# Variants of a minibinder against a bacterial 4Fe-4S binding domain protein

The target was a bacterial 4Fe-4S binding domain protein.

Target sequence: MSKMKGAIVVNTDRCKGCELCIVACPKDVIALAQKKVNVHGYPYVESAVPESCIGCAACAMVCPDGCITVYRKKVEE

Starting binder sequence: PPPDEYILSEKEIAELAAEYLLELAKRGKPKVIEVVDRMMRQLKEIIKNFSPEDRERILKRFEEVAEKIYEIVRNQ

Predicted complex (target, then binder):
């Protein structure tokens, strides 16, 4: 793979496990962390297939708690 | 972990939002309407500081695509 196109970072402590970001991701990067809860007792998501991320930010746009930060690798413009 | 070379453009995100909605509709996911509603709310926040011309153009395009997606989902 010559370049990564994008990456996400999930603030797992703020996440409440609503799964909208999973629905929104066109590359199926995001999944619930199986059998895990955060410090507040909520299930949370993680970047399970980070190599598939294209940096579209759909997941960040849908998150009601602002948990997801999206980064893009600069590509030729 | 955030890479140093990543660049996130709010304008680019807003411009591409409609294209990603159409891709989601093609996949036939059952929660797409809730996703569209939330994306619209967040899009409005993202473009709040854009020029008036950009805000109107971007929001209008997103709304047009969203309406088409609502129709597609209703027919499934």

All structures and binding effects described here were inferred by computation rather than measured.

## E23L

Glu23, in the binder's first helix, only grazed target Pro26. Following E23L, predicted binding was essentially unaltered, and the starting design remained the reference, the best design so far and the basis for the next variant. Leu23 rested against Pro26, but binder Arg27 lost its hydrogen bond to that residue's backbone, and binder Lys29 its salt bridge with target Asp28. The gain and losses may have cancelled.

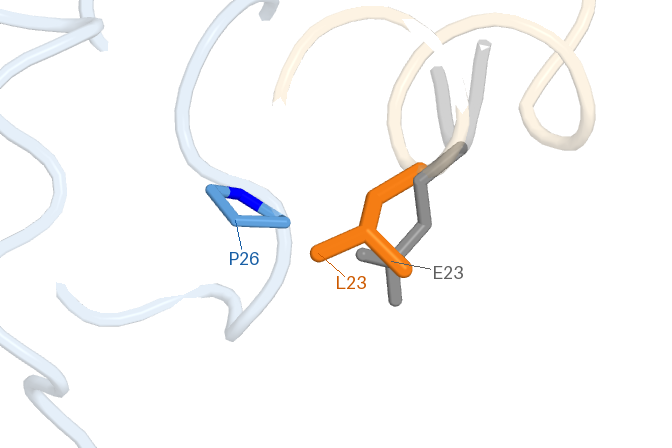
E23L beside target Pro26, with the old side chain in gray, the new one in orange and the target in blue. Dashes in these pictures mark polar contacts in a single prediction; the description keeps to bonds found in a majority of the models.

## E5Y

Glu5, in the binder's N-terminal loop, lay against target Lys73. Where E5Y was made, predicted affinity climbed, and this variant became the reference. Tyr5 spread across target Lys5, Gly6, Ala7, Tyr71, Arg72 and Lys73. Its broad ring probably buried a surface, spanning two strands, that glutamate had left exposed.

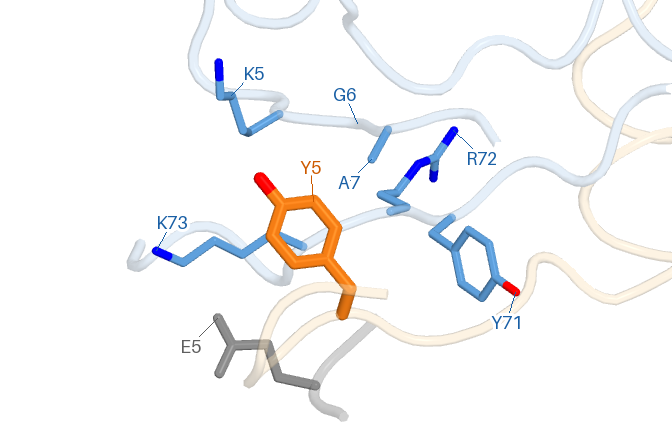
E5Y with target Lys5 to Ala7 and Tyr71 to Lys73.

## Y6E

Binder Tyr6 touched target Arg72 and shared a backbone hydrogen bond with it. With Y6E, the modelled complex stayed about as stable as before, and the edit was not kept. Glu6 gave up the packing but retained the hydrogen bond, suggesting that the main chain mattered more here than the side chain.

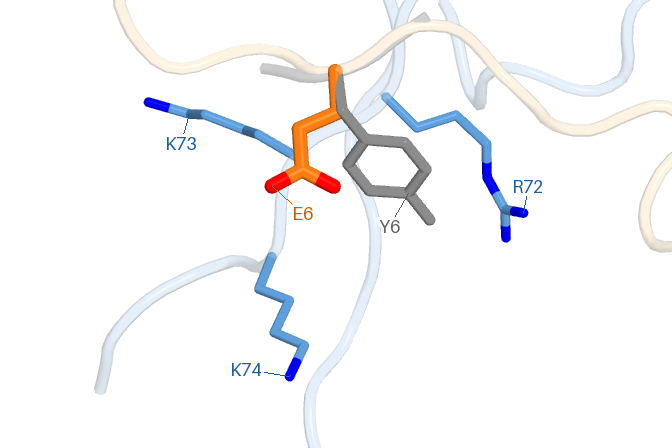
Y6E with target Arg72, Lys73 and Lys74.

## Y5W

Binder Tyr5 covered target Lys5 to Ala7 and Tyr71 to Lys73. The prediction flagged Y5W as probably neutral for affinity, so tyrosine stayed. Trp5 reached the same residues, and either large aromatic side chain appeared sufficient for this patch.

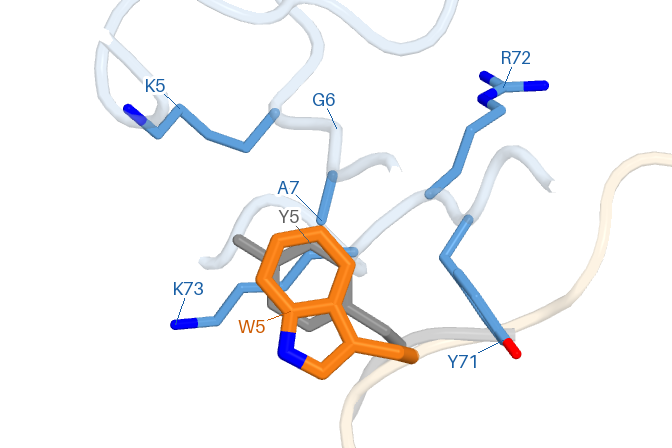
Y5W with target Lys5 to Ala7 and Tyr71 to Lys73.

## I7K

Ile7, in the same binder loop, leaned on target Tyr71. Following I7K, predicted binding was enhanced, and the variant became the reference. Lys7 contacted target Thr69 as well as Tyr71. Lysine's long hydrocarbon stem can lie along a strand while its charge stays in water, which may have helped, although contacts also shifted elsewhere.

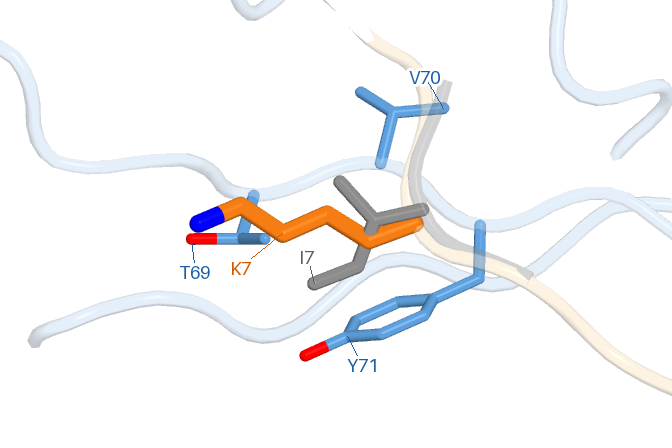
I7K with target Thr69, Val70 and Tyr71.

## P30L

Pro30, in the loop between the binder's first two helices, made only glancing contact with target Val23. Where P30L was made, computed affinity fell sharply, and the edit was discarded. Leu30 found no lasting partner, and among other rearrangements binder Lys29 lost its hydrogen bond to the backbone of target Cys25. Proline restricts the main chain, so its likely role was to shape the loop for its neighbors.

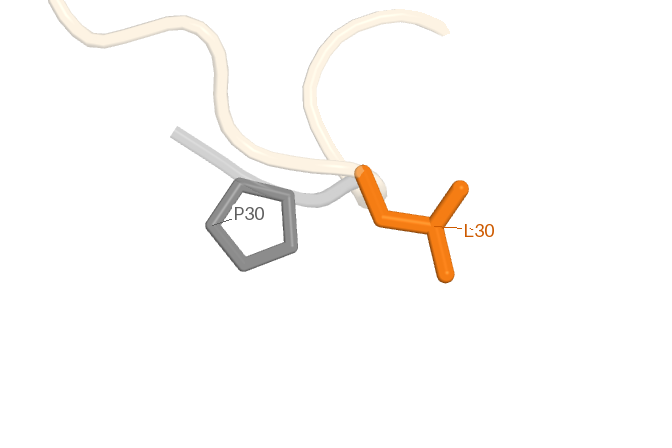
P30L, with no target residue near enough to be shown.

## D4P

Asp4, in the binder's N-terminal loop, lay against target Lys73 and formed a salt bridge with it. Owing to D4P, the modelled complex strengthened, and this variant became the reference. Pro4 still touched Lys73 without the salt bridge, while binder Pro1 gained contacts with target Ala7 and Val9. A stiffer loop may have settled the end of the chain onto the target, outweighing the lost charge pair.

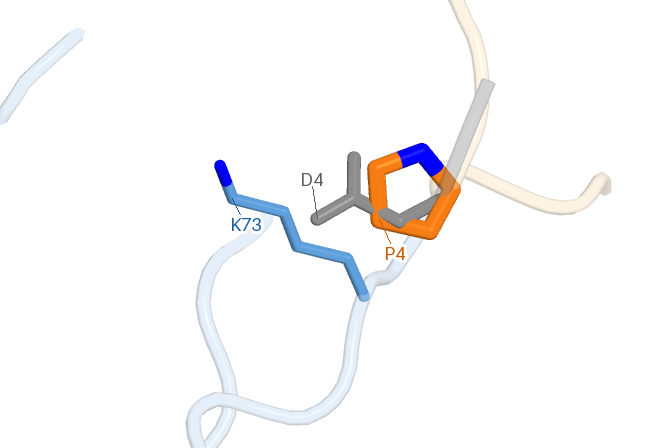
D4P beside target Lys73.

## Y20V

Tyr20, in the binder's first helix, contacted target Pro26, Ile54 and Cys56. Y20V was flagged as a predicted loss of affinity, and the reference stood. Val20 kept Cys56 and reached target Ala58, but missed Pro26 and Ile54, and binder Leu16 came away from target Cys56 and Arg72. In this background, the shorter side chain apparently filled the site less well.

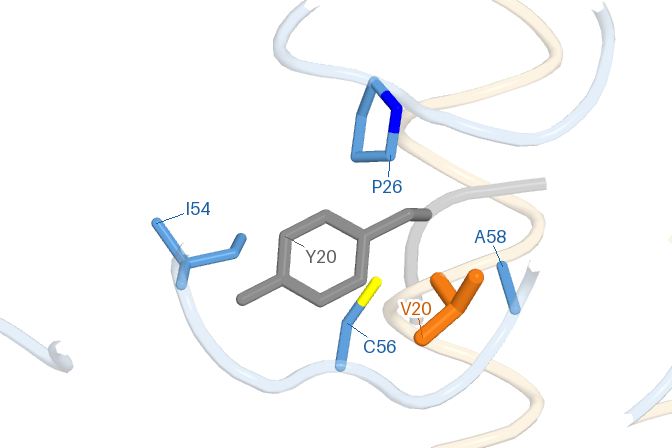
Y20V with target Pro26, Ile54, Cys56 and Ala58.

## Y20F

Y20F removed only the hydroxyl from binder Tyr20, which lay against target Pro26, Ile54 and Cys56. Following this edit, predicted binding was reduced, and tyrosine was retained. Phe20 held Ile54 and Cys56 but not Pro26. Both replacements had lost Pro26, suggesting that reaching it from this position mattered.

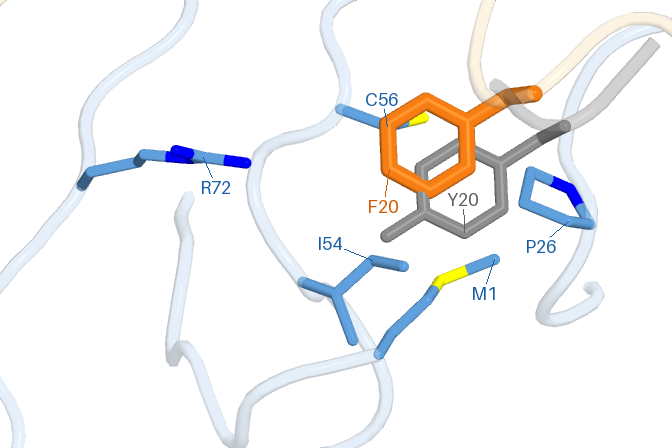
Y20F with target Met1, Pro26, Ile54, Cys56 and Arg72.

## K29N and N49G

Binder loop residue Lys29 hydrogen-bonded to the backbone of target Ile22 and Cys25, touched Val23 and paired with Asp28. Asn49, in the binder's second helix, had no stable target contact. Where K29N and N49G were made together, predicted affinity was roughly preserved, and neither was kept.

Asn29 retained only Val23, and Gly49 remained off the interface. New contacts may have compensated, including a hydrogen bond from binder Arg27 to the backbone of target Cys25 in place of Pro26. The effects of the two edits could not be separated.

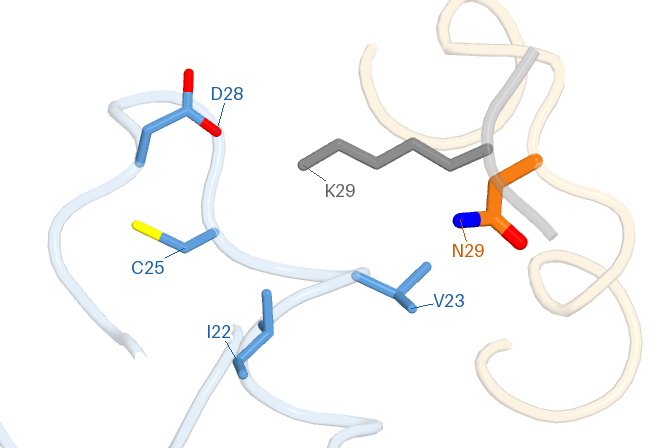
K29N with target Ile22, Val23, Cys25 and Asp28.

## L8I and L16K

Binder loop residue Leu8 shared a backbone hydrogen bond with target Val70 and nestled against Val70 and Arg72. Leu16, in the binder's first helix, touched target Cys56 and Arg72. Owing to L8I and L16K, the modelled complex weakened greatly, and both were dropped.

Ile8 kept the leucine's contacts and added target Gly55 and Tyr71, whereas Lys16 had no persistent partner. Putting a positive charge near Arg72 in place of a hydrophobic contact was a plausible cause, but neither edit was tested alone.

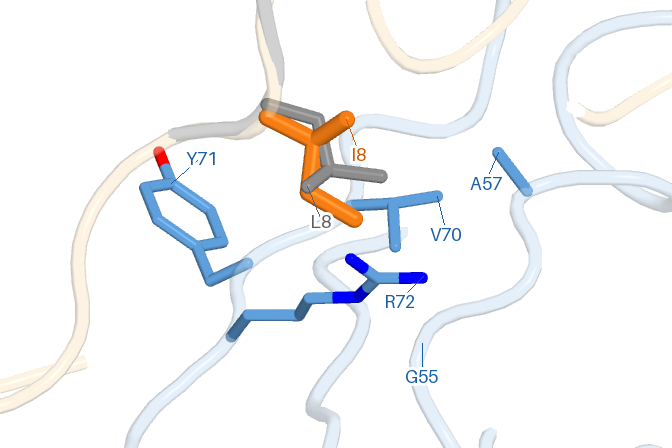
L8I with target Gly55, Ala57 and Val70 to Arg72.

## R38K

Arg38, in the binder's second helix, rested on target Val62 and Pro64. The prediction marked R38K as making little difference to affinity, and the reference was unchanged. Lys38 touched target Leu20 instead, while binder Gln42 gained hydrogen bonds to the backbone of target Met61 and Cys63. One set of contacts seemed to substitute for the other.

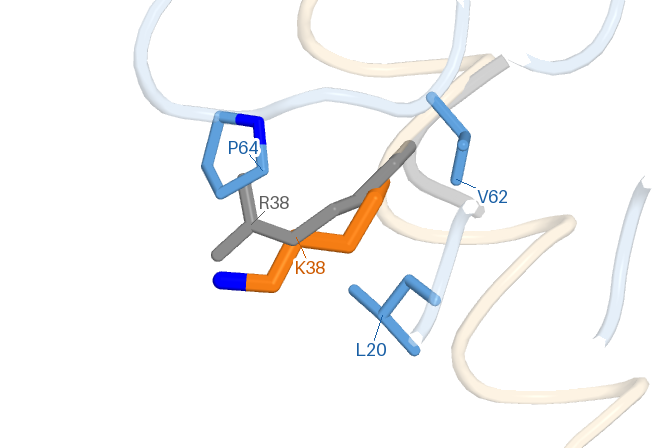
R38K with target Leu20, Val62 and Pro64.

## Y5Q and L24W

Binder Tyr5 covered target Gly6, Ala7 and Tyr71 to Lys73, and Leu24, in the binder's first helix, touched target Ala24. Following Y5Q and L24W, predicted binding was reduced, and neither was carried forward.

Gln5 reached only Tyr71, and binder Pro1 lost target Ala7, Val9 and Tyr71. Trp24 kept Ala24 and added packing against target Val23 and a hydrogen bond to its backbone. The N-terminal losses may have outweighed these gains, although the pairing left each edit's share uncertain.

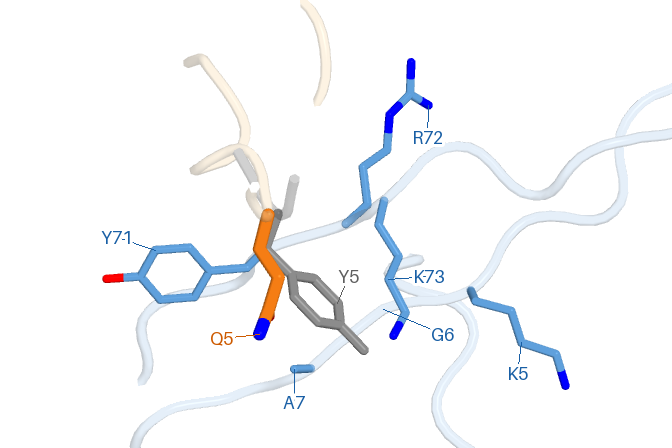
Y5Q with target Lys5 to Ala7 and Tyr71 to Lys73.

## Y5S

Y5S replaced the binder ring lying over target Gly6, Ala7 and Tyr71 to Lys73 with a small polar side chain. Where this edit was made, computed affinity dropped steeply, and Tyr5 stayed. Ser5 touched only Lys73, and binder Pro1 again lost its partners. The ring seemed both to supply packing and to hold the chain's end in place.

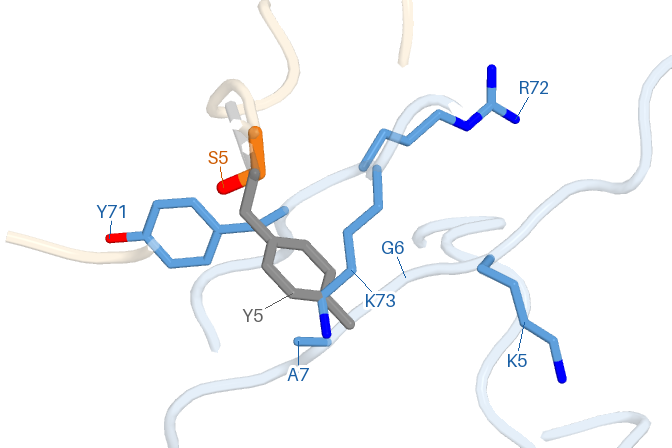
Y5S with target Lys5 to Ala7 and Tyr71 to Lys73.

## Y20V and F62Y

Binder Tyr20 contacted target Pro26, Ile54 and Cys56, while Phe62, in the binder's third helix, had no consistent target contact. Owing to Y20V and F62Y together, the modelled complex strengthened, and the variant became the reference.

Val20 now reached Pro26 as well as target Cys56 and Ala58, and Tyr62 just brushed target Met61. Binder Ile13 gained target Ala60, binder Ala14 gained Met61, and binder Ala17 formed a backbone hydrogen bond with Cys56, although salt bridges to target Asp28 were lost. Since Y20V alone had fared worse against the same reference, F62Y made the difference in the presence of valine, perhaps by reseating the first helix. Whether it would have helped alone was not tested.

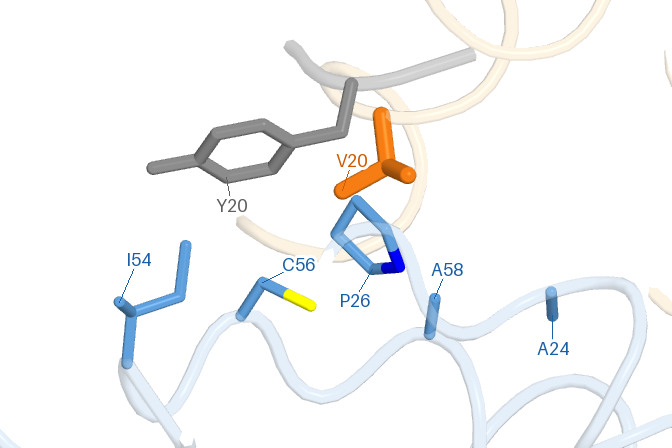
Y20V with target Ala24, Pro26, Ile54, Cys56 and Ala58.

## Y5H

In the new reference, binder Tyr5 still covered target Gly6, Ala7 and Tyr71 to Lys73. Y5H was flagged as a large predicted loss of affinity and was not kept. His5 held only Arg72 and Lys73, and binder Pro1 and Pro4 both lost contacts. The smaller, more polar ring apparently could not span the two strands as tyrosine and tryptophan had.

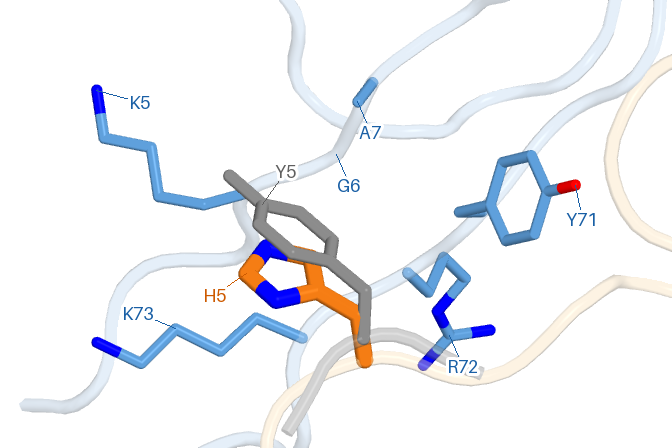
Y5H with target Lys5 to Ala7 and Tyr71 to Lys73.

## E34A and Y62Q

Glu34, in the binder's second helix, lay against target Leu20, and binder Tyr62 lightly touched target Met61. Following E34A and Y62Q, predicted binding was greatly reduced, and the reference stood. Neither new residue maintained a target contact, and the contacts recently gained by binder Ile13, Ala14 and Ala17 disappeared. This fitted an indirect role for Tyr62 in positioning the first helix, but E34A could also have contributed.

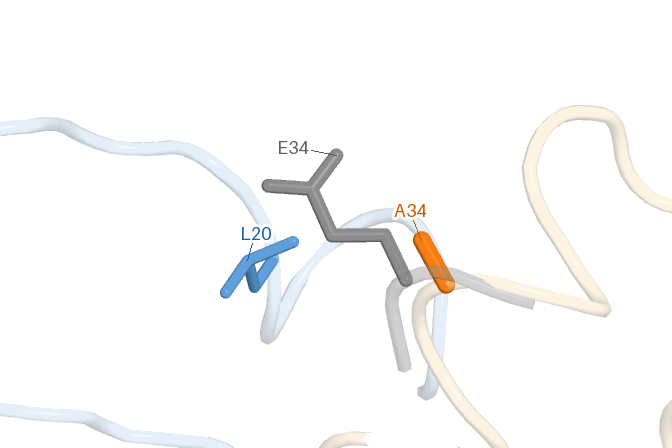
E34A beside target Leu20.

## The final design and what the predictions favored

The best design overall was the Y20V and F62Y variant, which also carried D4P, E5Y and I7K. It was predicted to bind far better than the starting design, and its interface was modelled with confidence.

Final binder sequence: PPPPYYKLSEKEIAELAAEVLLELAKRGKPKVIEVVDRMMRQLKEIIKNFSPEDRERILKRYEEVAEKIYEIVRNQ

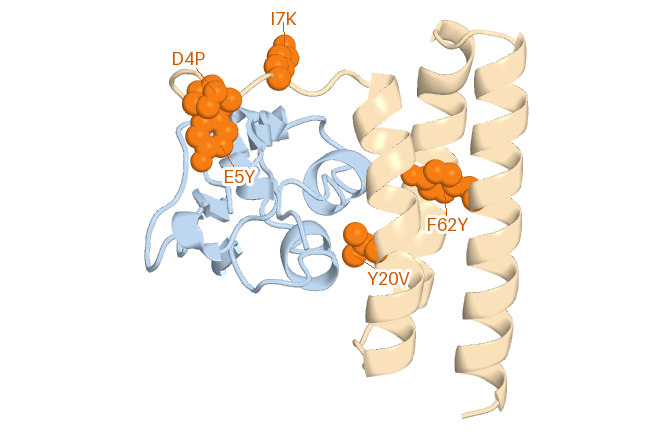
The final complex, with the target in pale blue, the binder in pale orange and side chains that differ from the start as orange spheres.

Along the target's strands, the predictions favored a binder loop attached by backbone hydrogen bonds from positions 6 and 8 to target Arg72 and Val70. They preferred a large aromatic side chain, tyrosine or tryptophan, at binder position 5, with proline at 4 and lysine at 7.

Across the target's helices and loops, they favored largely hydrophobic packing: binder Ile13, Ala14, Ala17, Met39, Leu43 and Ile46 around target Met61, and binder Leu24 and Val35 on target Ala24 and Val23, respectively. Binder position 20 did best when it reached target Pro26, as tyrosine or, better, as valine accompanied by Tyr62. Binder positions 6, 23 and 38, and 29 together with 49, tolerated the replacements tried.

The predictions argued against smaller polar side chains at binder position 5, leucine in place of the loop's Pro30, and trimming Tyr20 on its own. Less certainly, because the edits came in pairs, they also disfavored a positive charge at position 16 and the loss of Glu34 or Tyr62.